Designing a minibinder for a Streptomyces IS6 family transposase

Target, the IS6 family transposase: MSRATDIDFVFAAALDAKDVFDRLSSGGIQCNIKGKLHFVIDEDELFDWKSTDWELRDAVIDRAASRGPQEIRFGFTGMLDSHHGGDFLLHLGWRRLSFMAEINRKRLHSAPSIGDISWYLEKIAPSLAPLGIQSIEARDA

Starting binder: DKEFNLFIRLKFDGASADDLSEALSMVKVVLDENSDDDNSRTVYTTKVGDIEFTITFSSSSPEKR

Predicted structure:
């Protein structure tokens, strides 16, 4: 059976897509994955994830930020350590950020069928706290 | 054939960085102490500064008639 670990962060005000990317990267989340940025700039709910050379990342991020919260969803892939990572998605309105533990989901040591939610929260939430978190909802099911 | 569902909600009312760090530490403790998949229960919440949080464990078993 496959289980999923998802975390939703809700913010008091609309974020800035570039600021979100920069803060997570500065907080230790590695978005340079074997020389590539994996991303989506979505306006049609088809979620066509793409990759580009890491050296071109600023053009992608600036394009996303220039589009605005009413036009696009912006996502990117990041590693939380050398083994575990997943996808971040900034939803329309840019007040909700989801993390989906898609890469080698980390399991809780004491109960390996359950995702290690506290570990994910410790890796992600501190970098986002200055942006004004209103709520965090995490689910393992 | 049990299915376990874990839901964690933190609700902020002007939380500080220290409050967040303490709340995350408590989440870890609660998960470590209550992650036994033999149990089906709701673990009740507390408040750390201006952060209210709730941790719910639930399991789904074959329904009894």
């Amino acid at each position: 059976m496959s289980r999923a670990t998802d975390i939703d962060f809700v913010f008091a005000a609309a974020l800035d897509a570039k600021d979100v990317f920069d803060r997570l990267s500065s907080g230790g989340i590695q978005c340079n994955i074997k020389g590539k940025l994996h991303f989506v700039i979505d306006e049609d709910e088809l979620f066509d994830w793409k990759s580009t050379d890491w050296e071109l990342r600023d053009a992608v991020i600036d394009r996303a930020a220039s589009r605005g919260p009413q036009e696009i969803r912006f996502g990117f892939t990041g590693m939380l350590d050398s083994h575990h990572g997943g996808d971040f998605l900034l939803h329309l309105g840019w007040r909700r950020l989801s993390f989906m533990a898609e890469i080698n989901r980390k399991r809780l040591h004491s109960a390996p069928s359950i995702g290690d939610i506290s570990w994910y929260l410790e890796k992600i939430a501190p970098s986002l706290a200055p942006l004004g978190i209103q709520s965090i909802e995490a689910r393992d099911a | 054939d049990k299915e376990f569902n874990l839901f964690i909600r933190l609700k902020f009312d002007g939380a500080s960085a220290d409050d967040l760090s303490e709340a995350l530490s408590m989440v870890k403790v609660v998960l470590d102490e209550n992650s036994d998949d033999d149990n089906s229960r709701t673990v009740y919440t507390t408040k750390v500064g201006d952060i209210e949080f709730t941790i719910t464990f639930s399991s789904s078993s074959p329904e009894k008639r």

All structures and outcomes here are computed rather than measured, with each effect judged by comparing predicted interfaces.

Problem: What does I8K, in the binder's first strand, do to the starting design?

Solution: Computed binding drops sharply, so the starting design remains the current lead. I8 rests against target I117 and forms a backbone hydrogen bond with target A138. With lysine the binder cannot be placed reliably, probably because a charge suits this nonpolar spot poorly.

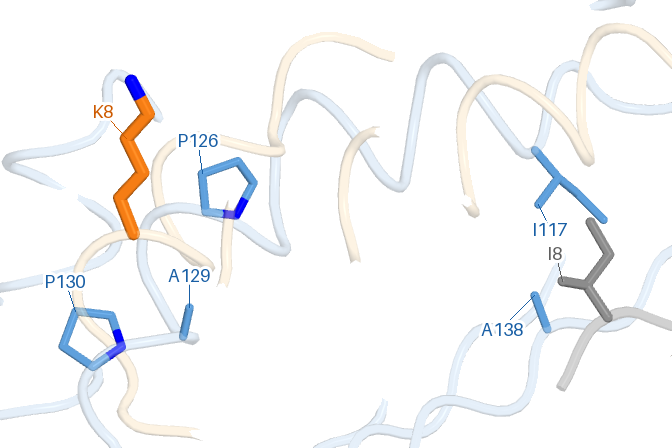
I8K laid onto the earlier pose, with the old side chain gray, the new one orange, and target I117, P126, A129, P130 and A138 blue. Dashes in these pictures mark polar contacts in a single prediction; the discussion ignores those that don't recur across predictions.

Problem: How does I8L fare at the same position?

Solution: Computed binding is about unchanged, and isoleucine stays. Leucine keeps the backbone bond but leans on target A138 instead of I117, while binder D32 gains a hydrogen bond to target S110. The two equally sized nonpolar residues seem to serve similarly.

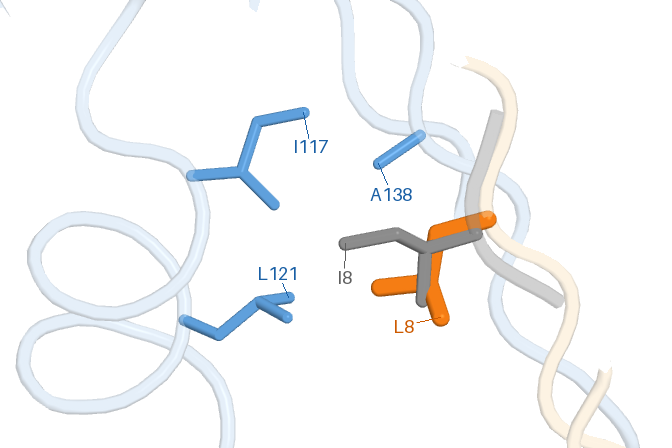
I8L with target I117, L121 and A138.

Problem: What follows from L6I, earlier in that strand?

Solution: Computed binding goes up, making this variant the current lead. L6 touched target I117 and D140. Isoleucine retains the backbone bond to D140 and packs against target I114 and I117, while binder N5 gains contact with target A141. Branching near the backbone favors strands, which may contribute.

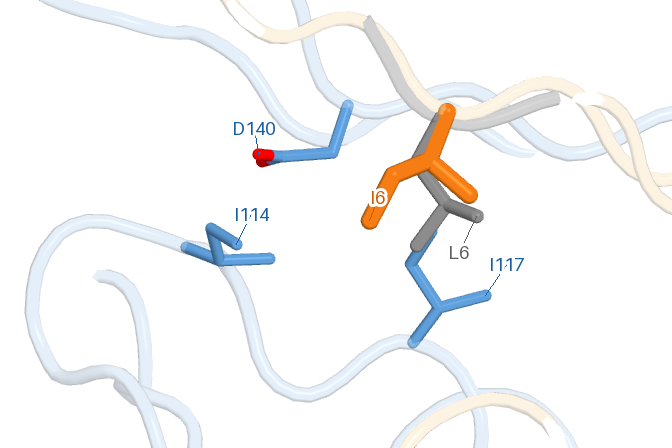
L6I with target I114, I117 and D140.

Problem: What happens when I8Y puts an aromatic ring in the strand?

Solution: The mutation is expected to hurt badly and is dropped. Where isoleucine met target I117 and A138, tyrosine yields no dependable arrangement. Its bulk and polar hydroxyl may both be hard to accommodate.

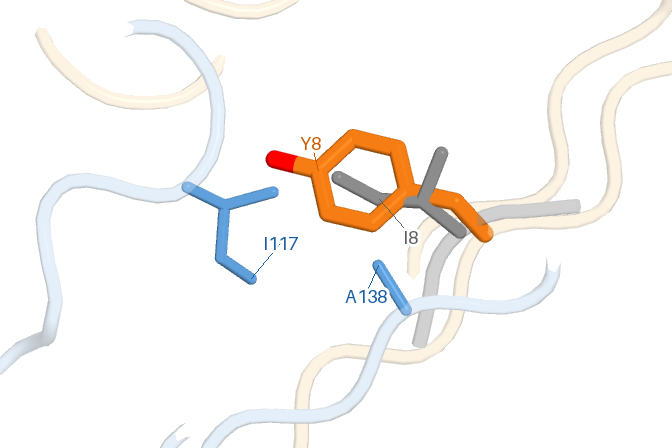
I8Y with target I117 and A138.

Problem: How does the strand respond to L10D?

Solution: Computed binding falls steeply, and leucine stays. L10 shares a backbone hydrogen bond with target I136, whereas the variant's placement is uncertain. Aspartate is a poor strand former and would bring charge near a nonpolar residue, either of which could disrupt the pairing.

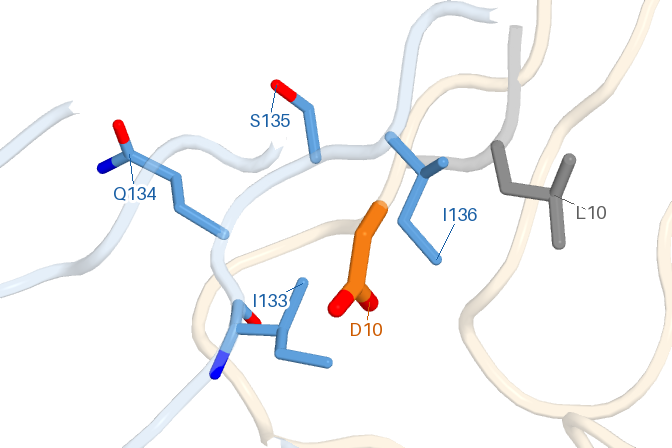
L10D laid onto the earlier pose, with target I133, Q134, S135 and I136.

Problem: What is the effect of F12R, farther along the strand?

Solution: Computed binding goes down, so the current lead stands. F12 lies across target I133, Q134, S135 and I136, with a backbone bond to Q134. Arginine only grazes I133, suggesting that a flexible, charged chain cannot replace that packing.

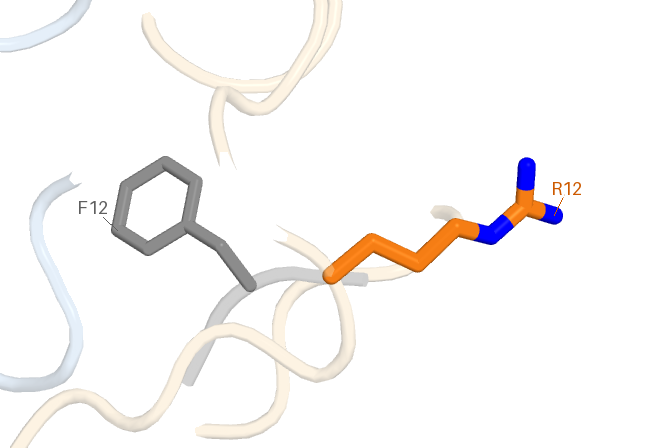
F12R, with the old binder laid onto the new pose.

Problem: Does the strand mutation N5M change anything?

Solution: It is expected to make little difference and is not kept. Methionine touches target A141 just as asparagine does, so a greasier side chain apparently adds little here.

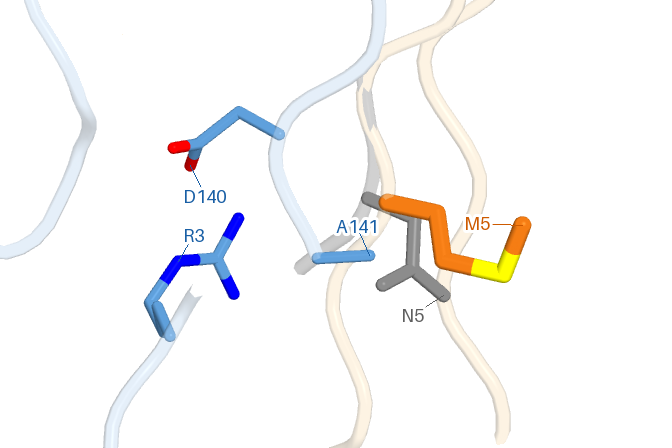
N5M with target R3, D140 and A141.

Problem: What does phenylalanine do in the strand, as I8F?

Solution: It is expected to hurt, and isoleucine remains. The ring reaches target I117, L121, I136 and A138, but the backbone bond to A138 disappears. Binder R9 also loses its packing against target E137, and binder F12 against target Q134 and S135. The ring may be wedging the strands apart.

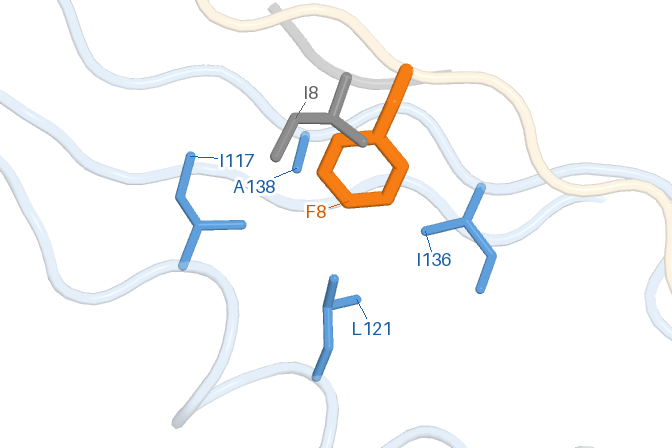
I8F with target I117, L121, I136 and A138.

Problem: How does F7M, next door, compare with the current lead?

Solution: Computed binding holds roughly steady, and phenylalanine stays. F7 contacts target R139, while methionine contacts both R139 and E137. The added contact brings no evident gain.

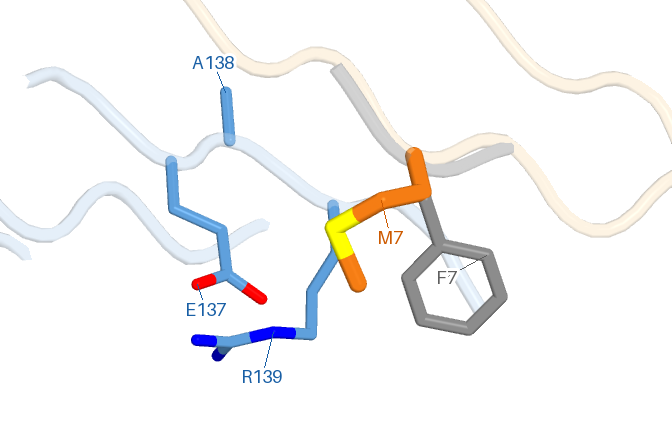
F7M with target E137, A138 and R139.

Problem: What comes of D32E, in the binder's first helix?

Solution: Computed binding hardly moves, and the mutation is left out. Both acidic side chains merely brush target L108 and S110, which may explain why length matters little.

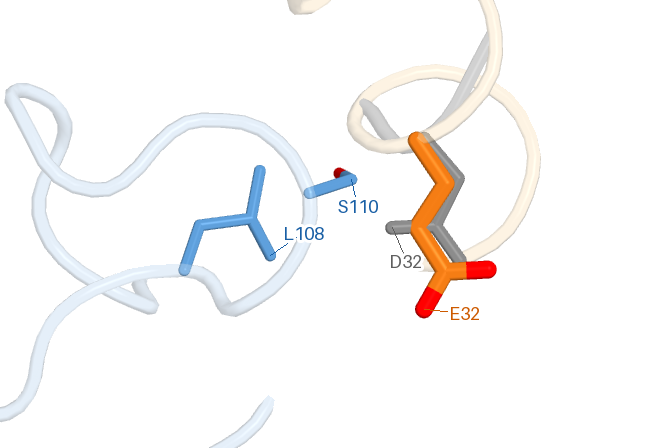
D32E with target L108 and S110.

Problem: What happens when I8V shortens a strand side chain?

Solution: The mutation is expected to help and joins L6I in the current lead. Valine preserves the contact with target I117 and the backbone bond to target A138, so the contacts do not explain the gain. A smaller branched residue may simply fit more comfortably.

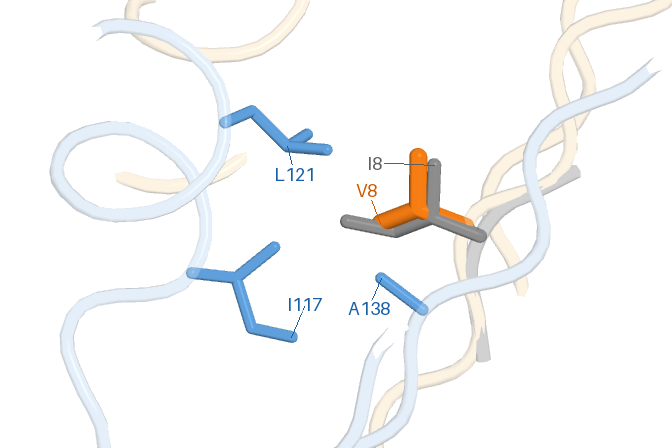
I8V with target I117, L121 and A138.

Problem: How does F12L fare in the same strand?

Solution: Computed binding is about level, and phenylalanine is retained. Leucine reproduces the packing along target I133 to I136 and the backbone bond to Q134, suggesting that an aromatic ring is optional.

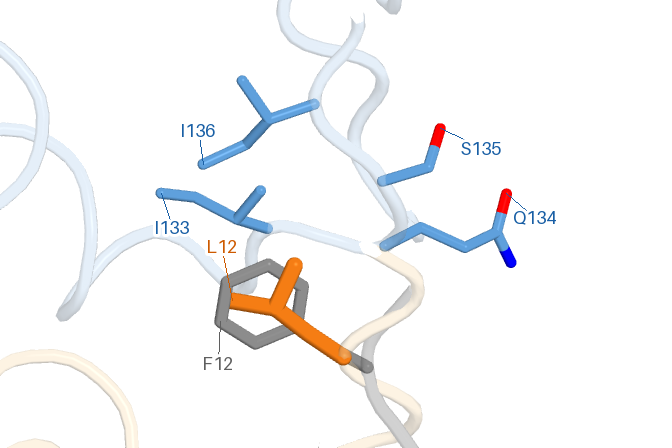
F12L with target I133, Q134, S135 and I136.

Problem: What does F12W/A17V/L20A/L31F do, changing strand and helix together?

Solution: Computed binding goes far down, and none of these mutations is kept. Beforehand, binder F12 covers target I133 to I136. In the binder's helix, A17 skims target A129, L20 meets target A125, and L31 meets target I117 and S118. The variant has no trustworthy placement. Crowding by the larger residues or lost packing at position 20 could be responsible, but no single mutation can be blamed.

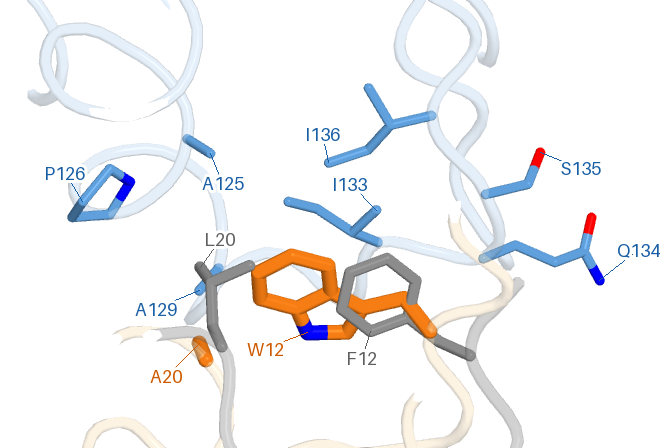
F12W/L20A with target A125, P126, A129 and I133 to I136.

Problem: What is the result of L24R, in the binder's helix?

Solution: It is expected to hurt greatly, so leucine stays. Arginine keeps leucine's contacts with target L121 and E122 and adds P126, while binder D32 gains a hydrogen bond to target S110. However, binder I6 and L31 both lose target I117. Accommodating the long, charged chain may disturb the nonpolar packing nearby.

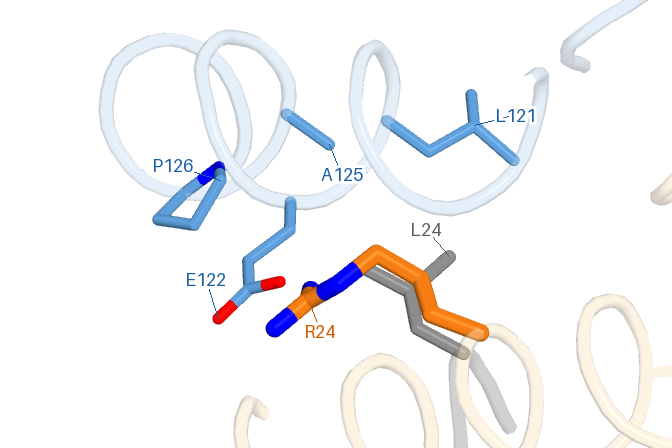
L24R with target L121, E122, A125 and P126.

Problem: How does the strand take asparagine, as F12N?

Solution: Computed binding plunges, and the current lead is unchanged. The packing along target I133 to I136 and the backbone bond to Q134 give way to no lasting contact. Asparagine is probably too small and polar for this surface.

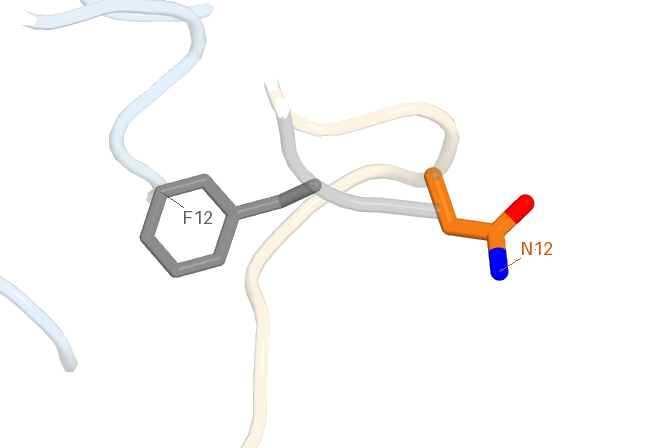
F12N, with the old binder laid onto the new pose.

Problem: What does F4T/N5D/L31I/S35V do across strand, helix and loop?

Solution: Computed binding rises, and this variant becomes the current lead. In the binder's strand, T4 keeps a backbone hydrogen bond to target R3 but gives up target I114, which binder I6 also loses. D5 still touches target A141 and adds a salt bridge to R3. In the helix, I31 holds target I117 but releases S118. In the loop, S35 only skirted target L108, A111 and I114, whereas valine settles against the latter two. The charge pair and nonpolar loop contact are plausible contributors, though no mutation is tested alone.

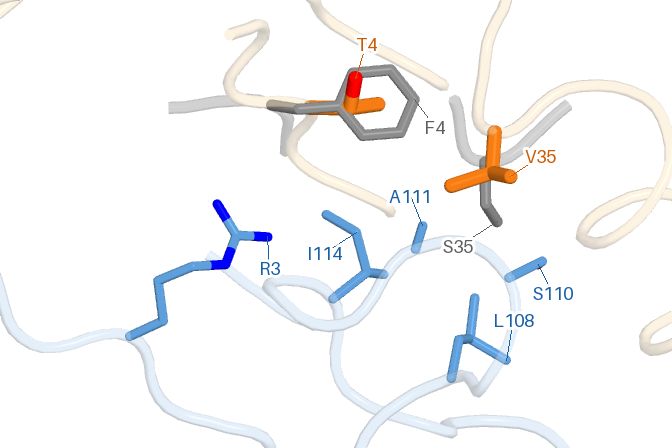
F4T/S35V with target R3, L108, S110, A111 and I114.

The best design overall carries F4T/N5D/L6I/I8V/L31I/S35V, with a confidently modelled interface and computed binding far above the start. Its sequence is: DKETDIFVRLKFDGASADDLSEALSMVKVVIDENVDDDNSRTVYTTKVGDIEFTITFSSSSPEKR

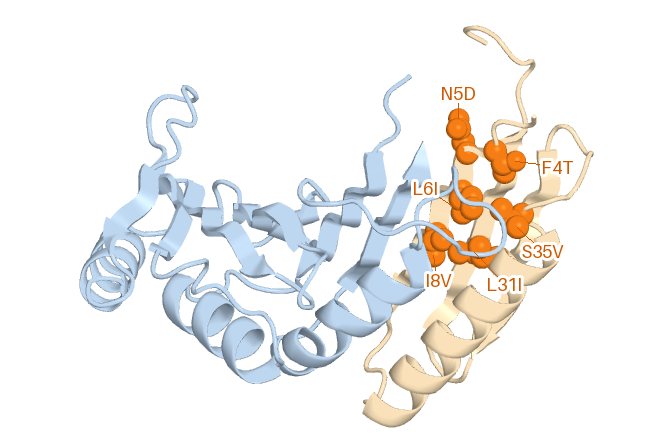
The final complex, with the target pale blue, the binder pale orange, and side chains that differ from the start as orange spheres.

For this target, the predictions favor a binder strand whose positions 6, 8, 10 and 12 pair through the backbone with target D140, A138, I136 and Q134. These positions do best with nonpolar side chains: isoleucine at 6, compact valine at 8, leucine at 10, and phenylalanine or leucine at 12. Binder L20, L24, I31 and V35 extend the packing over target A125, L121, I117, I114 and A111, while binder D5 and R9 form salt bridges with target R3 and E137. Of these supporting residues, D5, I31 and V35 are favored only as part of a group, and R9 is never varied.

The predictions disfavor lysine or aromatic rings at binder position 8, aspartate at 10, arginine or asparagine at 12, and arginine at 24. They favor preserving the strand pairing and the packing around target I117 over adding contacts at their expense.